Researcher: The target is a fibronectin type-III domain-containing protein from Percomorphaceae.

Target sequence: DSGGHKTYFYYSIVMDPIENVKPKDSTTMIVEFTPSTGASEYIVRVQNNDGFFREDTVLMSPAEIENLTPFTSYSFSIMAVNSGGRSQPSLSVTGKTGTVMQ

Starting nanobody, numbered sequentially along the chain: QVKLEESGGGLVQAGGSLRLSCAASGRTFSIKSMGWFRQTPGKERELVAAIRWSTGYTHYADSVKGRFTISRDNAKSTVYLQMNSLKPEDTAVYYCAALFRGSRLLYWGPGTQVTVSS

Here is the predicted structure of the unmutated complex.
């Protein structure tokens, strides 16, 4: 603008690796993570090898990721969000939903 | 259409208490989580407290643990923040936020001012 330069301050949002993923039941996975200072919310990215892709917004850890397919492996990564946007995704962690009981 | 309405803000002396309320209205949405954020001029909004709607599981910022309590009334789609032992550094605009199933975006209320005088 008037000074000819813009300096964009990006306070680093650092997402620690996902601590654990585990099934709650056949359609819900629990994703445990350490909240990042300064984040307003988090986005959990959920993928599988069949091209499934979904992003779920959560406010707190542990995250509950619902409406998944039973007995199915998913890959999870997480990003923190502040006014400057999303962090880089964490490393992915794989987990599998539980089986459907009789 | 979803609407969030905060109430309960105001001026209070240090050591005092306030109770904030935020009612969500909108026929087709089920609440996944709700929370309270606060913001002072020139700073990012910070999460103060959040509650998972299905279980009642709560999370608090370290700066308010032991002093603030978040709760919900499922029938009224309302979240509350009981703020005890208030300090001048708690002075901020407090925003209600809601996350609904099927939506990736947070919905925000217009905010309510809380001012704690020493």
């Amino acid at each position: 603008d008037s000074g000819g330069h813009k300096t964009y301050f990006y306070y680093s949002i650092v997402m620690d690796p996902i601590e654990n993923v585990k099934p709650k039941d056949s359609t819900t996975m629990i994703v445990e993570f350490t909240p990042s200072t300064g984040a307003s919310e988090y986005i959990v990215r959920v993928q599988n090898n069949d091209g499934f892709f979904r992003e779920d917004t959560v406010l707190m850890s542990p995250a509950e990721i619902e409406n998944l397919t039973p007995f199915t492996s998913y890959s999870f990564s997480i990003m923190a969000v502040n006014s400057g946007g999303r962090s880089q995704p964490s490393l992915s962690v794989t987990g599998k939903t539980g089986t459907v009981m009789q | 259409q979803v609407k969030l309405e905060e109430s309960g803000g105001g001026l209070v002396q240090a050591g005092g208490s306030l109770r904030l309320s935020c009612a969500a209205s909108g026929r087709t949405f089920s609440i996944k989580s709700m929370g309270w954020f606060r913001q002072t001029p020139g700073k990012e909004r910070e999460l103060v407290a959040a509650i998972r709607w299905s279980t009642g599981y709560t999370h608090y910022a370290d700066s308010v643990k032991g002093r603030f309590t978040i709760s919900r009334d499922n029938a009224k789609s309302t979240v509350y923040l009981q703020m005890n032992s208030l300090k001048p550094e708690d002075t901020a605009v407090y925003y209600c936020a809601a996350l609904f199933r099927g939506s990736r975006l947070l919905y925000w209320g217009p905010g309510t001012q809380v001012t704690v005088s020493s």

All structures and effects of sequence changes here are computed predictions, not measurements.

What consequence does K32H in the binder have for binding?

Modeller: Predicted binding becomes weaker. K32, in CDR1, hydrogen-bonds to the backbone of target T57, whereas histidine only grazes target E64. The lost bond probably explains the drop, and the parent sequence keeps lysine.

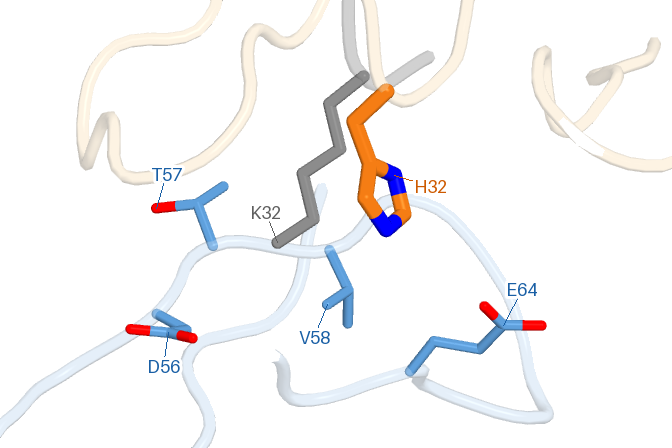
K32H near target D56, T57, V58 and E64, with the old side chain gray, the new one orange and target residues blue. Throughout, dashed lines are the polar contacts of just the one model drawn; the description keeps to bonds found in a majority of the models.

Researcher: How would you describe the impact of S54F?

Modeller: Negative, the prediction says, so serine stays. Neither residue at this CDR2 position makes steady contact with the target. Binder E44 and R104 alter their contacts, but that does not explain the decline.

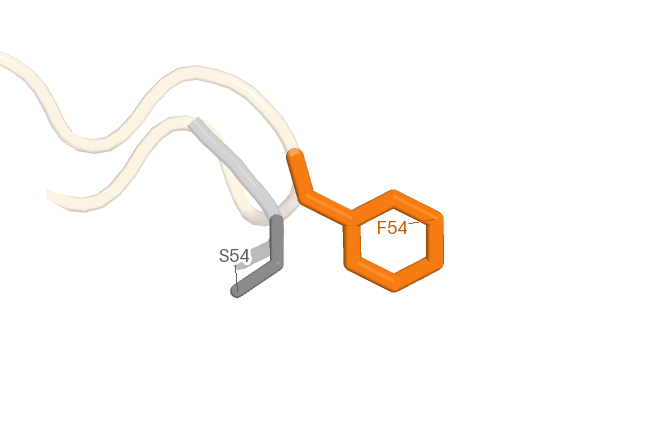
S54F, with no target residue close enough to be drawn.

Researcher: Frankly, is L99N good or bad news for binding?

Modeller: Bad news: modelled binding suffers. L99 in CDR3 rests against target T57 and V58, while asparagine only brushes those and target L59. Binder H59 also loses target M60. This spot seems to prefer a hydrophobic side chain, and leucine remains.

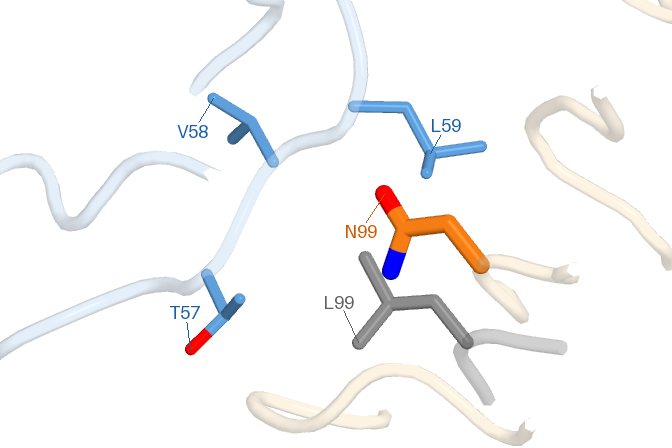
L99N beside target T57, V58 and L59.

Researcher: Judge the H59W mutant: which way does binding go?

Modeller: It climbs in the prediction, and H59W joins the parent sequence. Both histidine and tryptophan at this CDR2 position lie against target M60. The partner is the same, but the larger indole ring may cover the nonpolar methionine more fully.

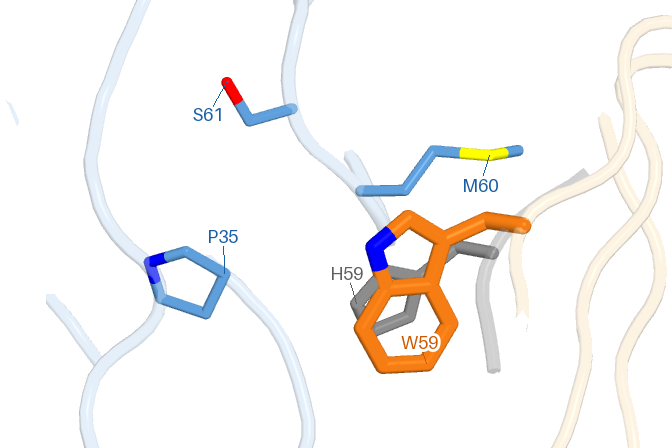
H59W with target P35, M60 and S61.

Researcher: What does Y57Q do to binding?

Modeller: Binding is computed to weaken, so tyrosine stays. Y57 in CDR2 lies against target M60 and P62. Glutamine keeps M60 and hydrogen-bonds to the backbone of target S61, but gives up P62. The binder shifts, and its A50 and W59 lose target M60. A new hydrogen bond apparently cannot replace the ring's packing.

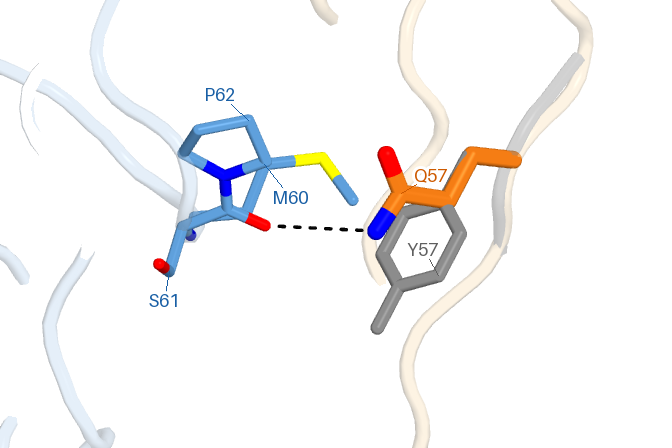
Y57Q near target M60, S61 and P62, with the old binder laid onto the new pose.

Researcher: How would you describe the effect of L106Y?

Modeller: Strongly negative in the prediction, and it is not kept. L106 in CDR3 sits against target E41 and L59. With tyrosine, the binder has no reliable placement, so its contacts cannot be interpreted. The ring may be too bulky here.

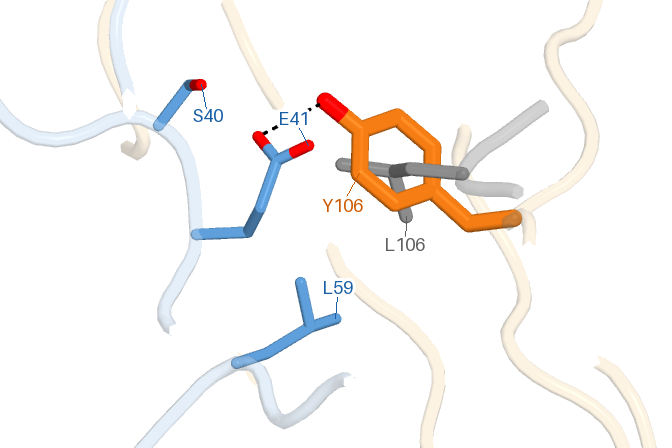
L106Y beside target S40, E41 and L59.

Researcher: Plainly put, is G35S good or bad news?

Modeller: Bad news: predicted binding suffers greatly, so glycine remains. Both residues at this CDR1 position make only glancing contact with target L59, which leaves the loss unexplained. Perhaps there is no room for a side chain.

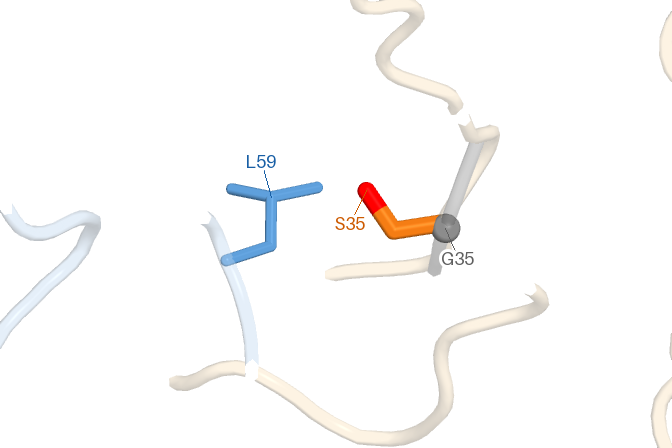
G35S next to target L59.

Researcher: Judge the R101Y mutant: how does binding respond?

Modeller: It is predicted to climb, and R101Y is carried forward with H59W. R101 in CDR3 forms a salt bridge with target E66. Tyrosine instead hydrogen-bonds to that glutamate and leans against it. That combination may serve better than an ion pair made by a long, flexible side chain.

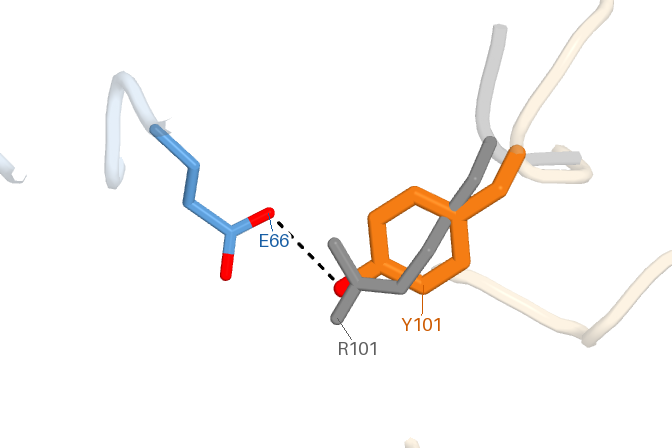
R101Y with target E66.

Researcher: What consequence does T55S have?

Modeller: Essentially none; computed binding is about the same. T55 in CDR2 only skims target K24, and serine, a methyl group smaller, has no lasting contact. That touch seems dispensable, and the parent sequence keeps threonine.

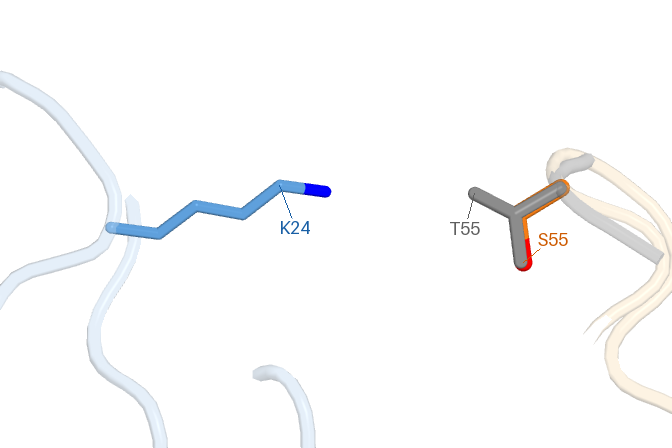
T55S near target K24.

Researcher: How would you describe the impact of W59H?

Modeller: Negative, by the prediction. In the current parent sequence, W59 touches target P35 as well as M60, and going back to histidine retains only M60. Binder F37 also loses target L59, and binder E44 loses target G38. This supports the value of the larger ring, which stays.

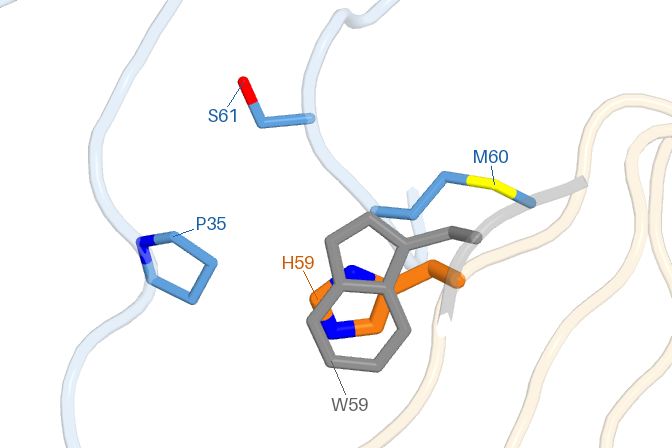
W59H beside target P35, M60 and S61.

Researcher: Frankly, what is the news on Y57V?

Modeller: Bad: expected binding suffers. Short, branched valine hardly reaches target M60 and misses P62, both of which tyrosine covers. Binder A50 loses target M60 too. Together with glutamine, this suggests that the position needs the reach and flat face of a ring. Y57 stays.

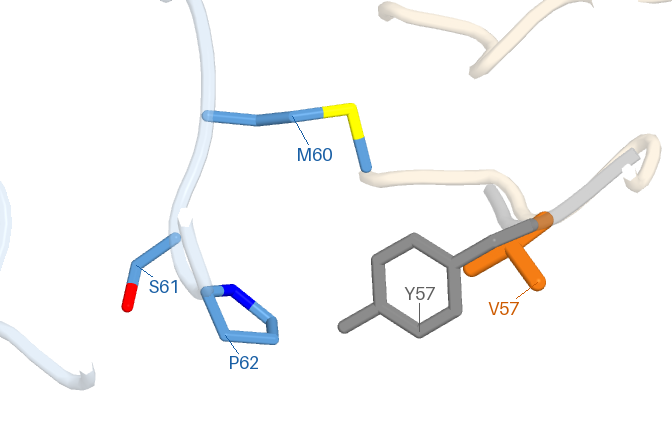
Y57V with target M60, S61 and P62.

Researcher: Judge the R52I mutant: what happens to binding?

Modeller: It drops sharply in the model, so arginine remains. R52 in CDR2 hydrogen-bonds to the backbone of target P62 and lies against target E64, forming a salt bridge. Isoleucine offers only nonpolar contact with target M60 and P62. The binder shifts: its K32 leaves target T57 for E64 and E66, and its Y101 loses the hydrogen bond to target E66. Arginine's polar bonds probably help hold the binder in register.

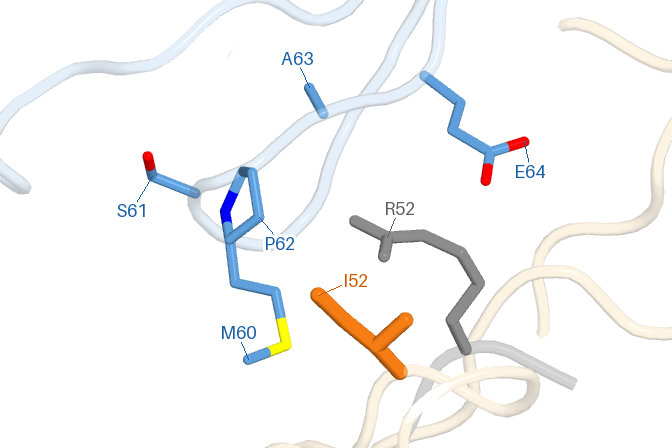
R52I beside target M60, S61, P62, A63 and E64.

Researcher: What consequence does L99E have for binding?

Modeller: Predicted binding becomes much weaker, and leucine stays. L99 now contacts target T57, V58 and L59, and glutamate keeps only the last two. Binder K32 again trades target T57 for E64 and E66. Burying a charge against valine and leucine is likely costly, which fits a larger setback than with neutral asparagine.

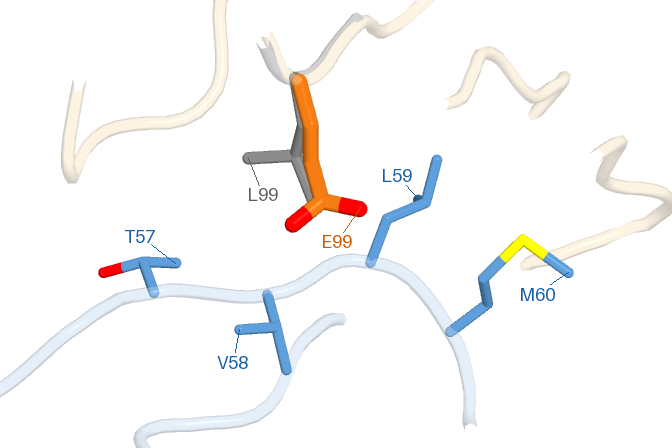
L99E near target T57, V58, L59 and M60, with the old binder laid onto the new pose.

Researcher: How would you describe the effect of R52L?

Modeller: Negative, according to the model, so the parent sequence is unchanged. Leucine rests on target M60 but cannot make arginine's bonds to target P62 and E64. Binder K32 makes the same switch as with isoleucine, apparently without compensating. The contacts do not clearly show why leucine costs less than its isomer.

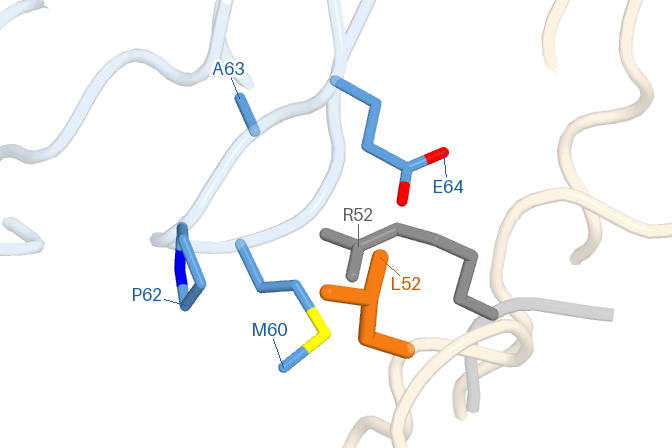
R52L with target M60, P62, A63 and E64.

Researcher: Plainly put, is L106P good or bad news?

Modeller: Good news: predicted binding rises, and L106P enters the parent sequence. Leucine touches target S40, E41 and L59, while proline touches only E41, and binder F37 loses target L59. The contacts therefore do not explain the gain. Proline may stiffen CDR3 in a useful shape, and a preference for compactness would also fit the tyrosine result.

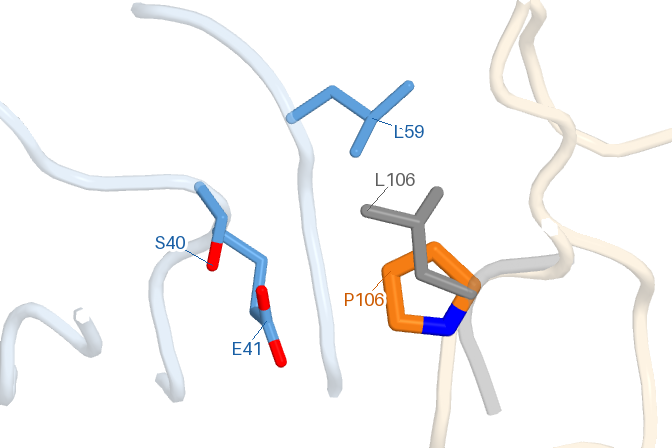
L106P beside target S40, E41 and L59.

Researcher: Judge the A50V mutant: which way does binding go?

Modeller: It drops steeply in the prediction, so alanine stays. A50 in CDR2 sits against target M60. Valine adds target L59, as does binder P106. More contact need not mean a better fit: the extra methyl groups may crowd a space that suits alanine.

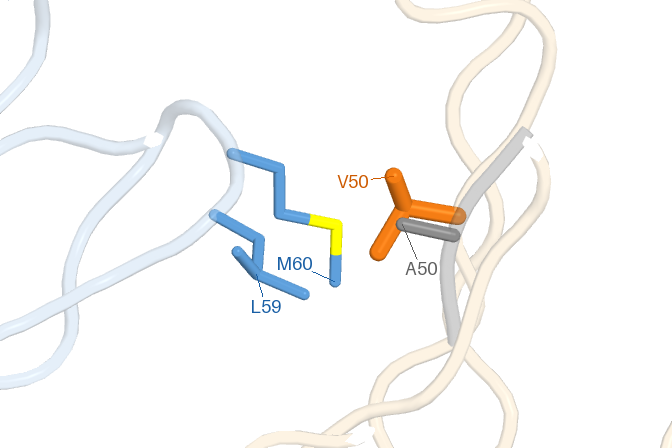
A50V next to target L59 and M60.

Researcher: What does R52K do to binding?

Modeller: Modelled binding becomes weaker, and arginine is retained. Lysine still touches target E64, but loses the salt bridge, the hydrogen bond to the target's P62 backbone and the contact with target M60. Positive charge alone seems insufficient. All three replacements point to arginine's length and its guanidinium group, which can bond to two partners at once.

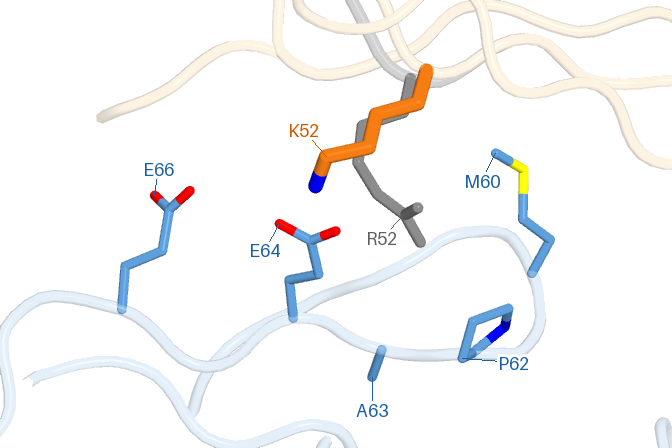
R52K near target M60, P62, A63, E64 and E66.

Researcher: Which design comes out best overall?

Modeller: H59W/R101Y/L106P, which is predicted to bind far better than the start, with a confidently modelled interface.

Its sequence: QVKLEESGGGLVQAGGSLRLSCAASGRTFSIKSMGWFRQTPGKERELVAAIRWSTGYTWYADSVKGRFTISRDNAKSTVYLQMNSLKPEDTAVYYCAALFYGSRLPYWGPGTQVTVSS

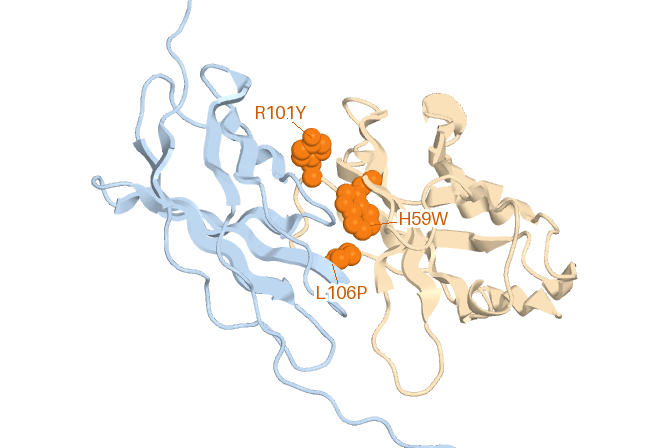
The whole final complex, with the target pale blue, the binder pale orange and the H59W/R101Y/L106P side chains as orange spheres.

Researcher: What does this target want from a binder?

Modeller: The predictions favor close nonpolar packing along the target's stretch from T57 to P62, flanked by polar bonds. On the binder, that means hydrophobic L99 against target T57, V58 and L59, aromatic Y57 over target M60 and P62, and the large ring of W59 against target P35 and M60.

For the polar bonds, they favor binder R52 reaching target E64 and the P62 backbone, binder K32 bonding to the target's T57 backbone, and binder Y101 bonding to target E66. In the model, binder R104 also engages target E55 and T57, framework E44 bonds to target S83, and framework F37 and W108 rest on target S40, though no mutant tests those positions.

Finally, they favor compact residues at binder G35, A50 and P106. The changes to avoid are added bulk at those sites, polarity or charge at 99, loss of the ring at 57, histidine at 32, phenylalanine at 54, and replacing R52, even with lysine.